The target is a Uma2 family endonuclease from Myxococcota.

Target sequence: MVAELIDGELHLQPRPSIPHASAASRLFGILFDPFSRGRGGPGGWTFLFQPELHFGVEPDILVPDLAGWRRERLPELPDAPFLTLAQDWVCEIVSPGTSAVDRGRKRRIYARESVGHLWLVDPLAKVVEIYRLHSGRWTEVATFEGNAVVRAEPFDAIELDLAILWER

Starting minibinder sequence: MKLTKKEASKAAVSILRLQAKYVDPDGKDEFLKKLAKRQEKRIRKMIEEADDDGVDELFEELIEAAAVIFRYFKWHKKKR

In silico complex, binder last:
């Protein structure tokens, strides 16, 4: 279980399943070289696995599966167990037992904090949903399924082979 | 060994209360008091709703949750 505070109230999220952990690890691997290191892509990003993020005065304490910041907003990683700076990109990977209500509340918090992009990844359904924040509301800009090779905001500088996320 | 719901609830709540007292020994921070009590109530509800066979695992997870809450308590006091 992962502990979060959502609207100031403790919630325990289920432990990641193996498909969840695999998709998260593989997605990070695909994005790291081109977007963090600038090898085969533009660079300019910092990614963290399951960072503890503290927002607002409720408080909200969230632990997304993956988060990314544009480097100019997070030029150095602090020596700290959590961050208070909202990410530019967030990825939530769903698994059996995650609450749809809790996901809805987290999406509202991410919108309030002006997170630019949200990805929802379902490794069992083999679906990736891409949302962009526009005027404080989430706009679904794409949904990809199966083993497609796609370009997905904000990482559309590379082709993303979705089959890699679902490999057994 | 199996924890009962009463044992798990008492232990988890006691940890939260100790953490709150450590960061606010005079009990003058009304925000921390309210936040701690809110988490105590939530923890009792989670344990009451758990299957008896799941109480041990839930308790382990609540220990981790207490650490998250404690990091926030310390940060809140330091900020003030």
């Amino acid at each position: 279980m992962v502990a979060e505070l959502i609207d100031g109230e403790l919630h325990l999220q289920p432990r990641p399943s193996i498909p969840h952990a695999s998709a998260a690890s593989r997605l990070f691997g695909i994005l790291f070289d081109p977007f963090s290191r600038g090898r085969g892509g533009p660079g300019g990003w910092t990614f963290l696995f399951q960072p503890e993020l503290h927002f607002g005065v409720e408080p909200d304490i969230l632990v997304p599966d993956l988060a990314g910041w544009r480097r100019e907003r997070l030029p150095e990683l602090p020596d700290a167990p959590f961050l208070t700076l909202a990410q530019d990109w967030v990825c939530e990977i769903v698994s059996p037992g995650t609450s749809a209500v809790d996901r809805g509340r987290k999406r509202r918090i991410y919108a309030r904090e002006s997170v630019g992009h949200l990805w929802l990844v379902d490794p069992l359904a083999k679906v990736v949903e891409i949302y962009r924040l526009h005027s404080g509301r989430w706009t679904e800009v794409a949904t990809f399924e199966g083993n497609a090779v796609v370009r997905a905001e904000p990482f559309d500088a590379i082709e993303l082979d979705l089959a890699i996320l679902w490999e057994r | 060994m199996k924890l009962t719901k009463k044992e798990a609830s008492k232990a988890a709540v006691s940890i939260l209360r100790l953490q709150a007292k450590y960061v606010d020994p005079d009990g003058k921070d009304e925000f921390l008091k309210k936040l701690a009590k809110r988490q105590e109530k939530r923890i009792r509800k989670m344990i009451e709703e758990a299957d008896d066979d799941g109480v041990d695992e839930l308790f382990e997870e609540l220990i981790e949750a207490a650490a998250v809450i404690f990091r926030y308590f310390k940060w809140h006091k330091k900020k003030r």

All structures and outcomes here are computed predictions, with no experimental confirmation.

## Step 1: Q39N and W75F

In the starting binder, Gln39 on helix 2 hydrogen-bonded to the backbone of target Gly8 and Leu10, while Trp75 on helix 3 rested on target Phe82. With Q39N and W75F made, the binder was predicted to bind better, and this became the running best.

Asn39 kept those hydrogen bonds, and Phe75 reached target Pro81 as well as Phe82. Elsewhere, binder Leu35 met target Gly8, Ile69 met target Leu5, and His76 hydrogen-bonded to target His54. Smaller side chains may have let the helices settle closer, though neither replacement can be credited alone.

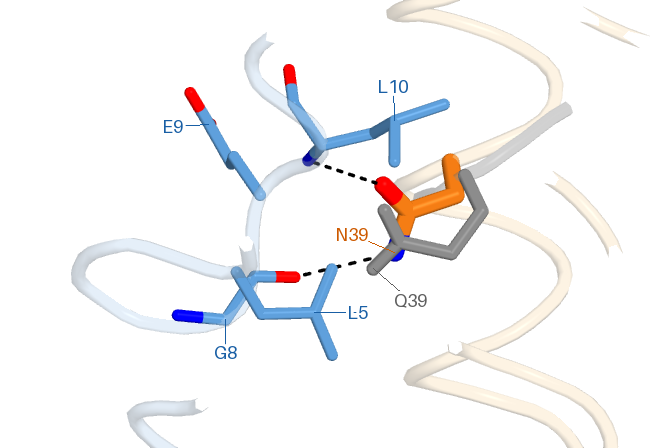
Q39N beside target Leu5, Gly8, Glu9 and Leu10, with the old side chain gray, the new one orange and target residues blue. Each close-up shows one of several predicted models, with close polar atoms joined by dashes; the discussion ignores those that don't recur across predictions.

## Step 2: E64D and V68M

Binder Glu64 had no steady partner, and Val68 sat against target Ala3 and Ile61. Here E64D and V68M kept predicted binding about steady, and neither was carried forward.

Asp64 stayed unengaged, while the longer Met68 also reached target Glu4 and Leu5. Touching more of the target brought no evident benefit.

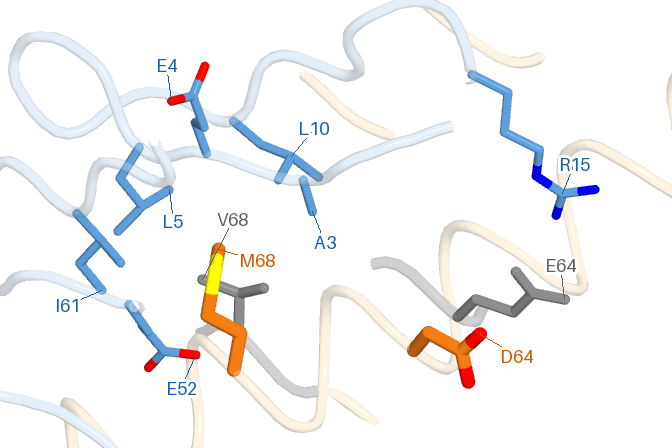
V68M and E64D, with target residues including Ala3, Glu4, Leu5 and Ile61.

## Step 3: V68L and R71H

V68L revisited the valine facing target Ala3 and Ile61. R71H replaced an arginine that formed a salt bridge with target Glu52 and touched target Pro81. Predicted affinity stayed about the same, so the running best stood.

Leu68 added target Glu4 and Leu5, while His71 kept the proline contact but lost the bridge. The changes may have cancelled, or each may have mattered little.

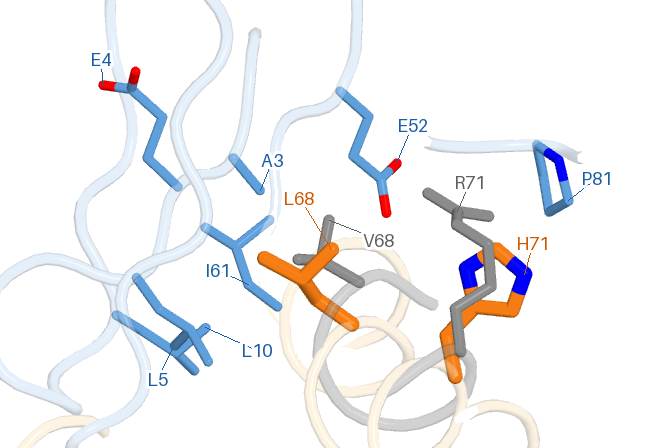
V68L and R71H, with target residues including Ala3, Leu5, Glu52, Ile61 and Pro81.

## Step 4: F31M, N39M, I69L and Y72N

Binder Phe31 touched target Pro59, Asn39 hydrogen-bonded to the target backbone, Ile69 met target Leu5, and Tyr72 covered target Pro59 and Ile61. The computed call for F31M, N39M, I69L and Y72N was greatly weakened binding, and the set was dropped.

The variant could not be placed confidently on the target. Methionine lacks asparagine's hydrogen-bonding amide, making N39M one plausible cause.

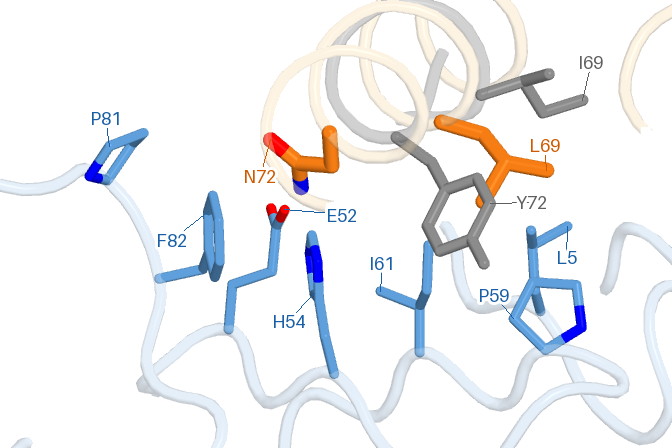
Y72N and I69L laid onto the earlier design's pose, near target Leu5, His54, Pro59 and Ile61.

## Step 5: F31W and R42N

Binder Phe31 lay against target Pro59, and Arg42 hydrogen-bonded to the backbone of target Leu10. The predicted binding outlook for F31W with R42N was negative, and neither was kept.

Trp31 held the proline contact and added a hydrogen bond to the backbone of target Val57. However, Asn42 only grazed target Glu9 and Leu10, and binder Met46 lost target Leu12. Asparagine was probably too short to stand in for arginine.

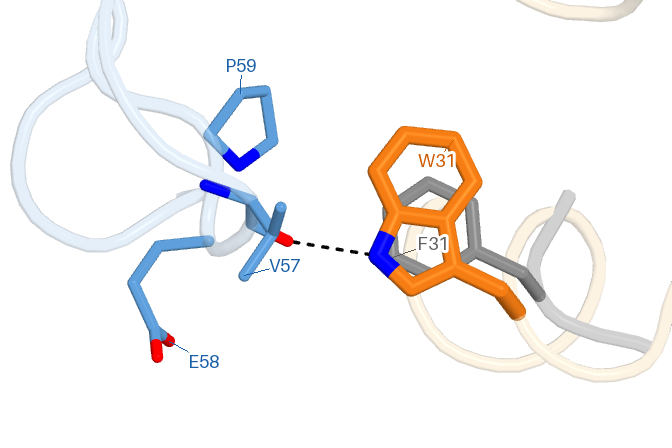
F31W beside target Val57, Glu58 and Pro59.

## Step 6: L35D, I69N, R71P and Y72F

Binder Leu35 touched target Gly8 and Pro59, Ile69 met target Leu5, Arg71 paired with target Glu52, and Tyr72 lay over target Pro59 and Ile61. Once L35D, I69N, R71P and Y72F were made, the binder was expected to bind far worse, leaving the running best unchanged.

No reliable binding arrangement emerged. Likely liabilities included polar groups at hydrophobic contacts and a proline that removed a salt bridge and could distort helix 3.

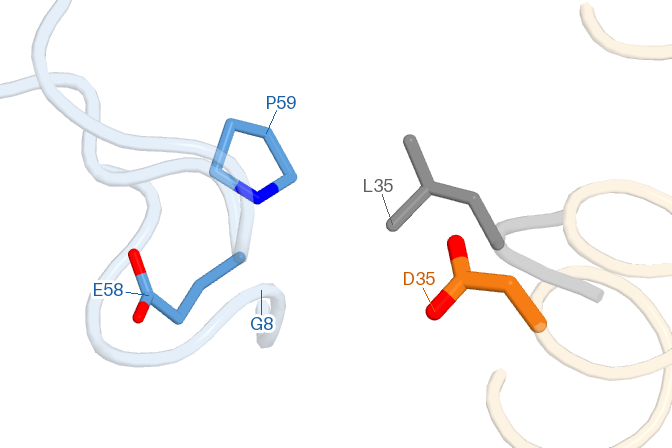
L35D superimposed on the earlier design's pose, beside target Gly8, Glu58 and Pro59.

## Step 7: R38G, E64R, A65S and V68K

Binder Arg38 hydrogen-bonded to the backbone of target Asp7 and lay along target Gly8 and Glu9. Glu64 was unengaged, Ala65 touched target Leu10, and Val68 met target Ala3 and Ile61. Here R38G, E64R, A65S and V68K sharply lowered predicted binding and were discarded.

The modelled complex was too uncertain to show new contacts. Removing Arg38's side chain and putting a charged lysine against a hydrophobic patch could both have hurt.

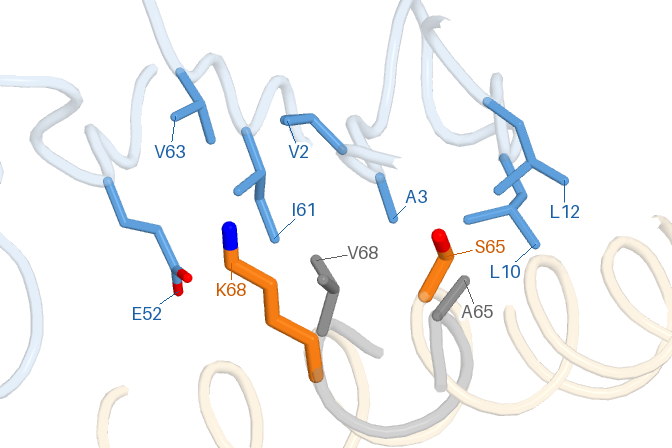
V68K and A65S overlaid on the earlier design's pose, near target Ala3, Leu10, Leu12 and Ile61.

## Step 8: Y72G

Y72G removed the binder ring that rested on target Pro59 and Ile61. Predicted affinity went up, giving a new running best.

Gly72 only brushed the target, but its neighbours rearranged. Binder Ile69 switched from target Leu5 to Leu10, Arg71 gained target His54, and Arg42 gained target Glu9. Leu35 lost target Pro59, and Phe75 lost target Pro81. Glycine usually destabilizes a helix, so the gain suggests that the tyrosine had obstructed a better fit.

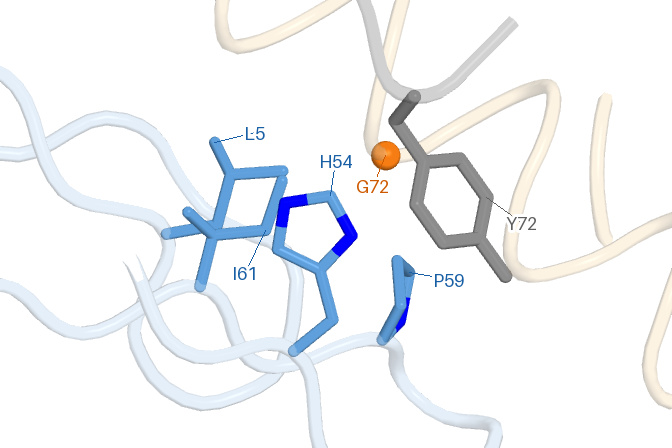
Y72G with target Leu5, His54, Pro59 and Ile61.

## Step 9: L58M, E64F, V68I and F75L

Binder Leu58 and Glu64 skimmed target Leu12 and Met1, respectively. Val68 met target Ala3 and Ile61, and Phe75 now lay against target His54, Phe55 and Thr84. For L58M, E64F, V68I and F75L, the prediction was weaker binding than the running best, which was retained.

Met58 and Phe64 found no firm partners, while Ile68 added target Glu4 and Leu5. Leu75 touched target His54 and Pro59, and binder His76 lost that proline. Giving up the broad aromatic face at position 75 may have outweighed any gains.

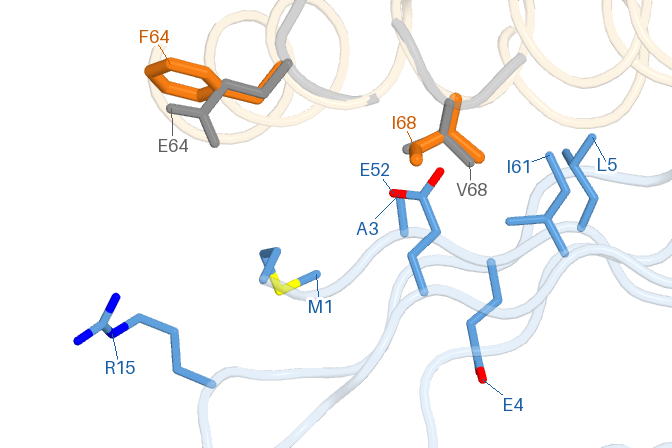
V68I and E64F, with target residues including Met1, Ala3, Glu4, Leu5 and Ile61.

## Step 10: L62V, I69L, R71Y and H76I

Binder Leu62 touched target Leu12, Ile69 touched target Leu10, and Arg71 engaged target Glu52 and His54. His76 met target Pro59 and hydrogen-bonded to the backbone of target Val57. The computed outlook for L62V, I69L, R71Y and H76I was strongly negative, and none was adopted.

There was no trustworthy placement to inspect. Tyrosine could not preserve the salt bridge, but step 3 had tolerated that loss, so crowding or altered hydrophobic packing may have contributed.

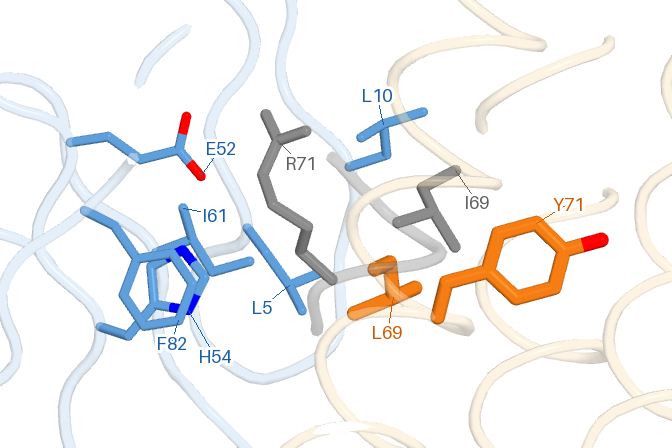
I69L and R71Y laid onto the earlier design's pose, near target Leu5, Leu10, Glu52 and His54.

## Step 11: R38K, M46Y, F73M and H76A

Binder Arg38 now formed a salt bridge with target Glu9, and Met46 touched target Leu10 and Leu12. Phe73 had no steady partner, while His76 engaged target Val57 and Pro59. With R38K, M46Y, F73M and H76A in place, the binder was predicted to bind better, and all were carried forward.

Lys38 hydrogen-bonded to the backbone of target Asp7, and Tyr46 to that of target Leu12. Ala76 kept only the proline contact. Binder Arg42 and Glu61 also gained hydrogen bonds, to target His11 and the backbone of target Met1, respectively. Better bonding along this stretch of the target plausibly drove the gain.

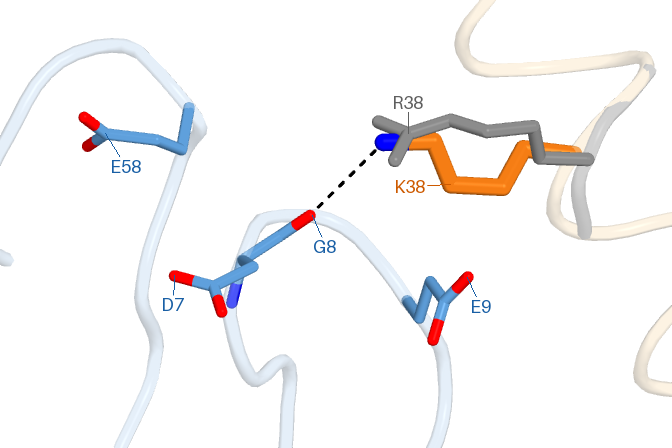
R38K beside target Asp7, Gly8, Glu9 and Glu58.

## Step 12: L18A, I69V and K79N

Binder Leu18 on helix 1 had no lasting target contact, Ile69 rested on target Leu10, and Lys79 grazed target Val57. Here L18A, I69V and K79N raised predicted binding and joined the running best.

The new residues kept the same contact pattern, while binder Phe75 lost target Phe55. The contacts do not explain this improvement.

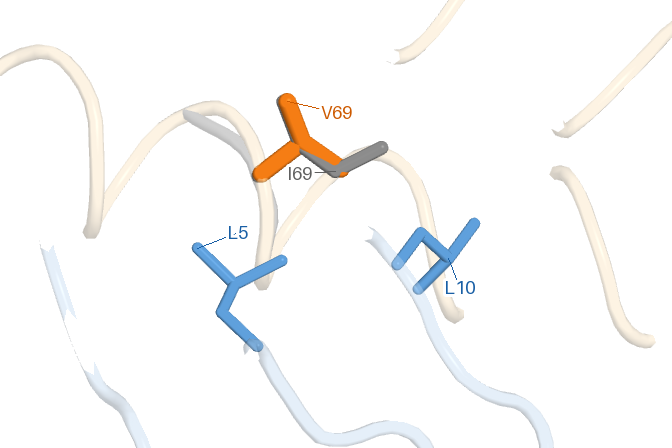
I69V beside target Leu5 and Leu10.

## Step 13: L35E

L35E replaced the binder leucine that once again touched both target Gly8 and Pro59. Predicted affinity fell steeply, so Leu35 stayed.

The variant had no dependable docked position. As a lone replacement, it pointed directly to position 35, where burying a carboxylate against glycine and proline was probably costly. That fits step 6, which included aspartate there.

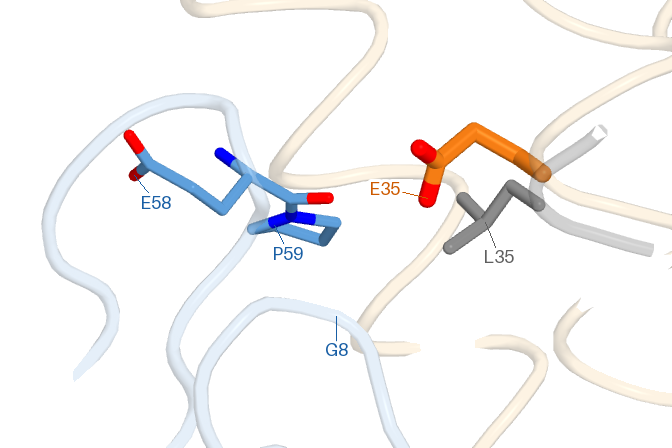
L35E superimposed on the earlier design's pose, beside target Gly8, Glu58 and Pro59.

## Step 14: K38R, G72Y and F75W

K38R, G72Y and F75W restored starting residues. Beforehand, binder Lys38 engaged target Asp7 and Glu9, Gly72 made only glancing contact, and Phe75 met target His54 and Thr84. The computed call was much weaker binding than the running best, and the reversions were dropped.

Arg38 added a hydrogen bond to the backbone of target Glu58, Tyr72 covered target His54, Pro59 and Ile61, and Trp75 shifted to target Phe82. Meanwhile, binder Phe31, Ala76 and Arg80 lost their contacts with the target's Val57–Pro59 loop. The added bulk may have pushed the binder away from that loop, consistent with step 8.

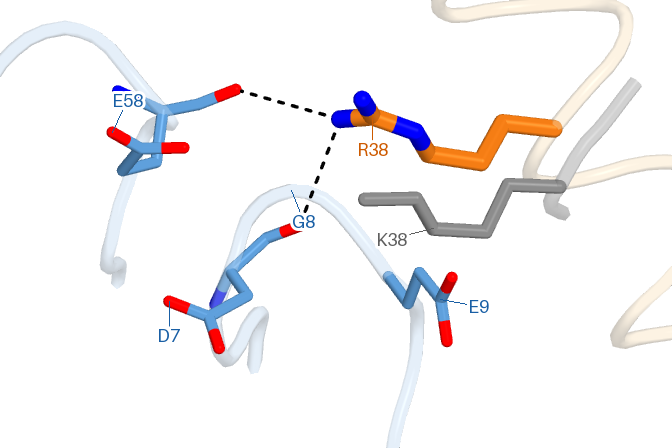
K38R with target Asp7, Gly8, Glu9 and Glu58.

## Step 15: E61A and A67P

Binder Glu61 lay against target Met1, while Ala67 had no steady partner. The predicted outlook for E61A with A67P was positive, and the pair entered the running best.

Ala61 still touched target Met1, Pro67 remained unengaged, and binder Arg42 shifted its packing from target Glu9 to His11. Proline might have bent helix 3 usefully, but the contacts offer no clear explanation.

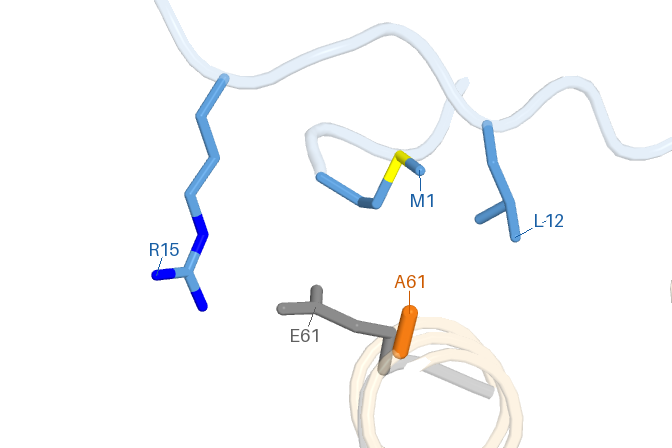
E61A with target Met1, Leu12 and Arg15.

## Step 16: K6E and D56P

Neither Lys6 nor Asp56 of the binder touched the target consistently. With K6E and D56P made, the binder was expected to bind about equally well, so the running best stood.

Glu6 and Pro56 also stayed out of the interface, which probably explains the indifference.

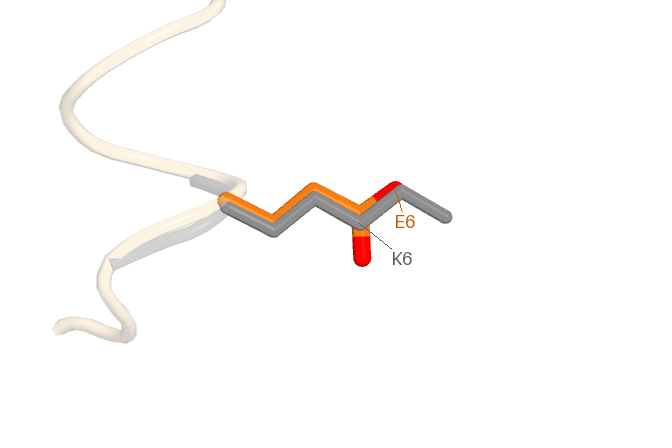
K6E, with no target residue close enough to be drawn.

## Step 17: E7Q, F31L and F70R

Binder Phe31 leaned on target Glu58, whereas Glu7 and Phe70 had no steady partners on the target. Here E7Q, F31L and F70R lowered predicted binding and were not kept.

None of the new residues held a target contact, although binder Arg42 gained a salt bridge with target Glu9 and Phe75 reached target Gly56. Losing Phe31's reach may have mattered, or Arg70 may have disturbed the binder's own packing.

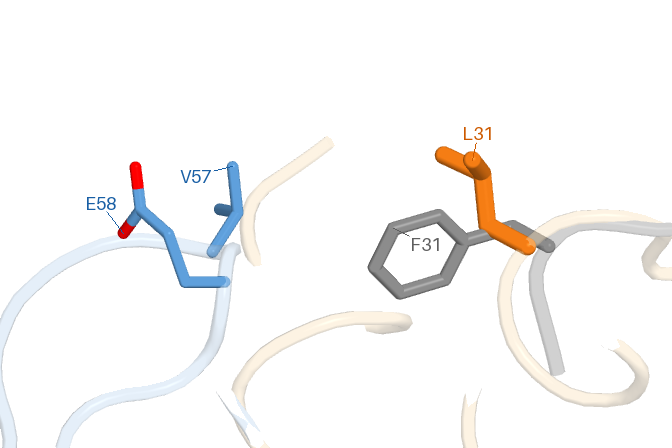
F31L beside target Val57 and Glu58.

## What this target wants from a binder

The overall best came from step 15 and was predicted to bind far better than the start. It carried L18A, R38K, Q39N, M46Y, E61A, A67P, I69V, Y72G, F73M, W75F, H76A and K79N.

Final sequence: MKLTKKEASKAAVSILRAQAKYVDPDGKDEFLKKLAKKNEKRIRKYIEEADDDGVDELFEALIEAAPVVFRGMKFAKKNR

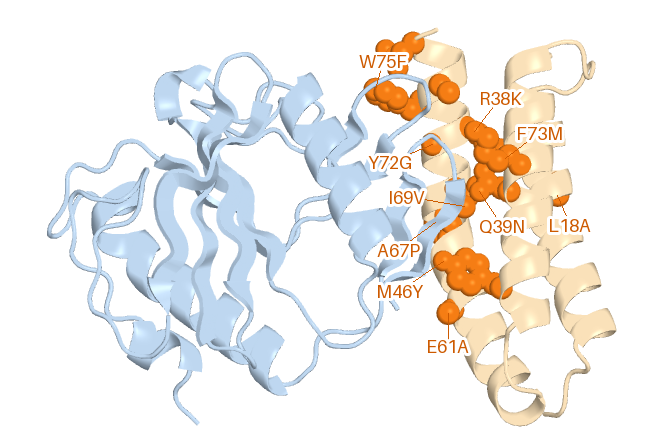
The whole final complex, with the target pale blue, the binder pale orange and side chains that differ from the start as orange spheres.

On binder helix 2, the predictions favor side chains that hydrogen-bond to the target backbone from Asp7 to Leu12, as Lys38, Asn39, Arg42 and Tyr46 did. Beside them, they favor hydrophobic Leu35 against target Gly8 and Pro59 and, less certainly, Phe31 against target Glu58.

On helix 3, they favor modest nonpolar residues: Ala61, Leu62, Ala65, Val68 and Val69 covered target Met1, Ala3, Leu10, Leu12 and Ile61. Glycine at 72 seems to leave room for Phe75 to meet target His54 and Thr84, and for Ala76 and nearby Arg80 to reach the target's Val57–Pro59 loop. Arg71 complements target Glu52, though that bridge may be dispensable.

The predictions argue most clearly against negative charge at binder position 35 and tyrosine at 72. Combined replacements also caution against shortening Arg42, giving up the ring at 75, or putting polar groups on helix 3's hydrophobic face. Larger residues at 68 added contacts without an evident gain, suggesting that the fit of both helices matters more than the reach of any one side chain.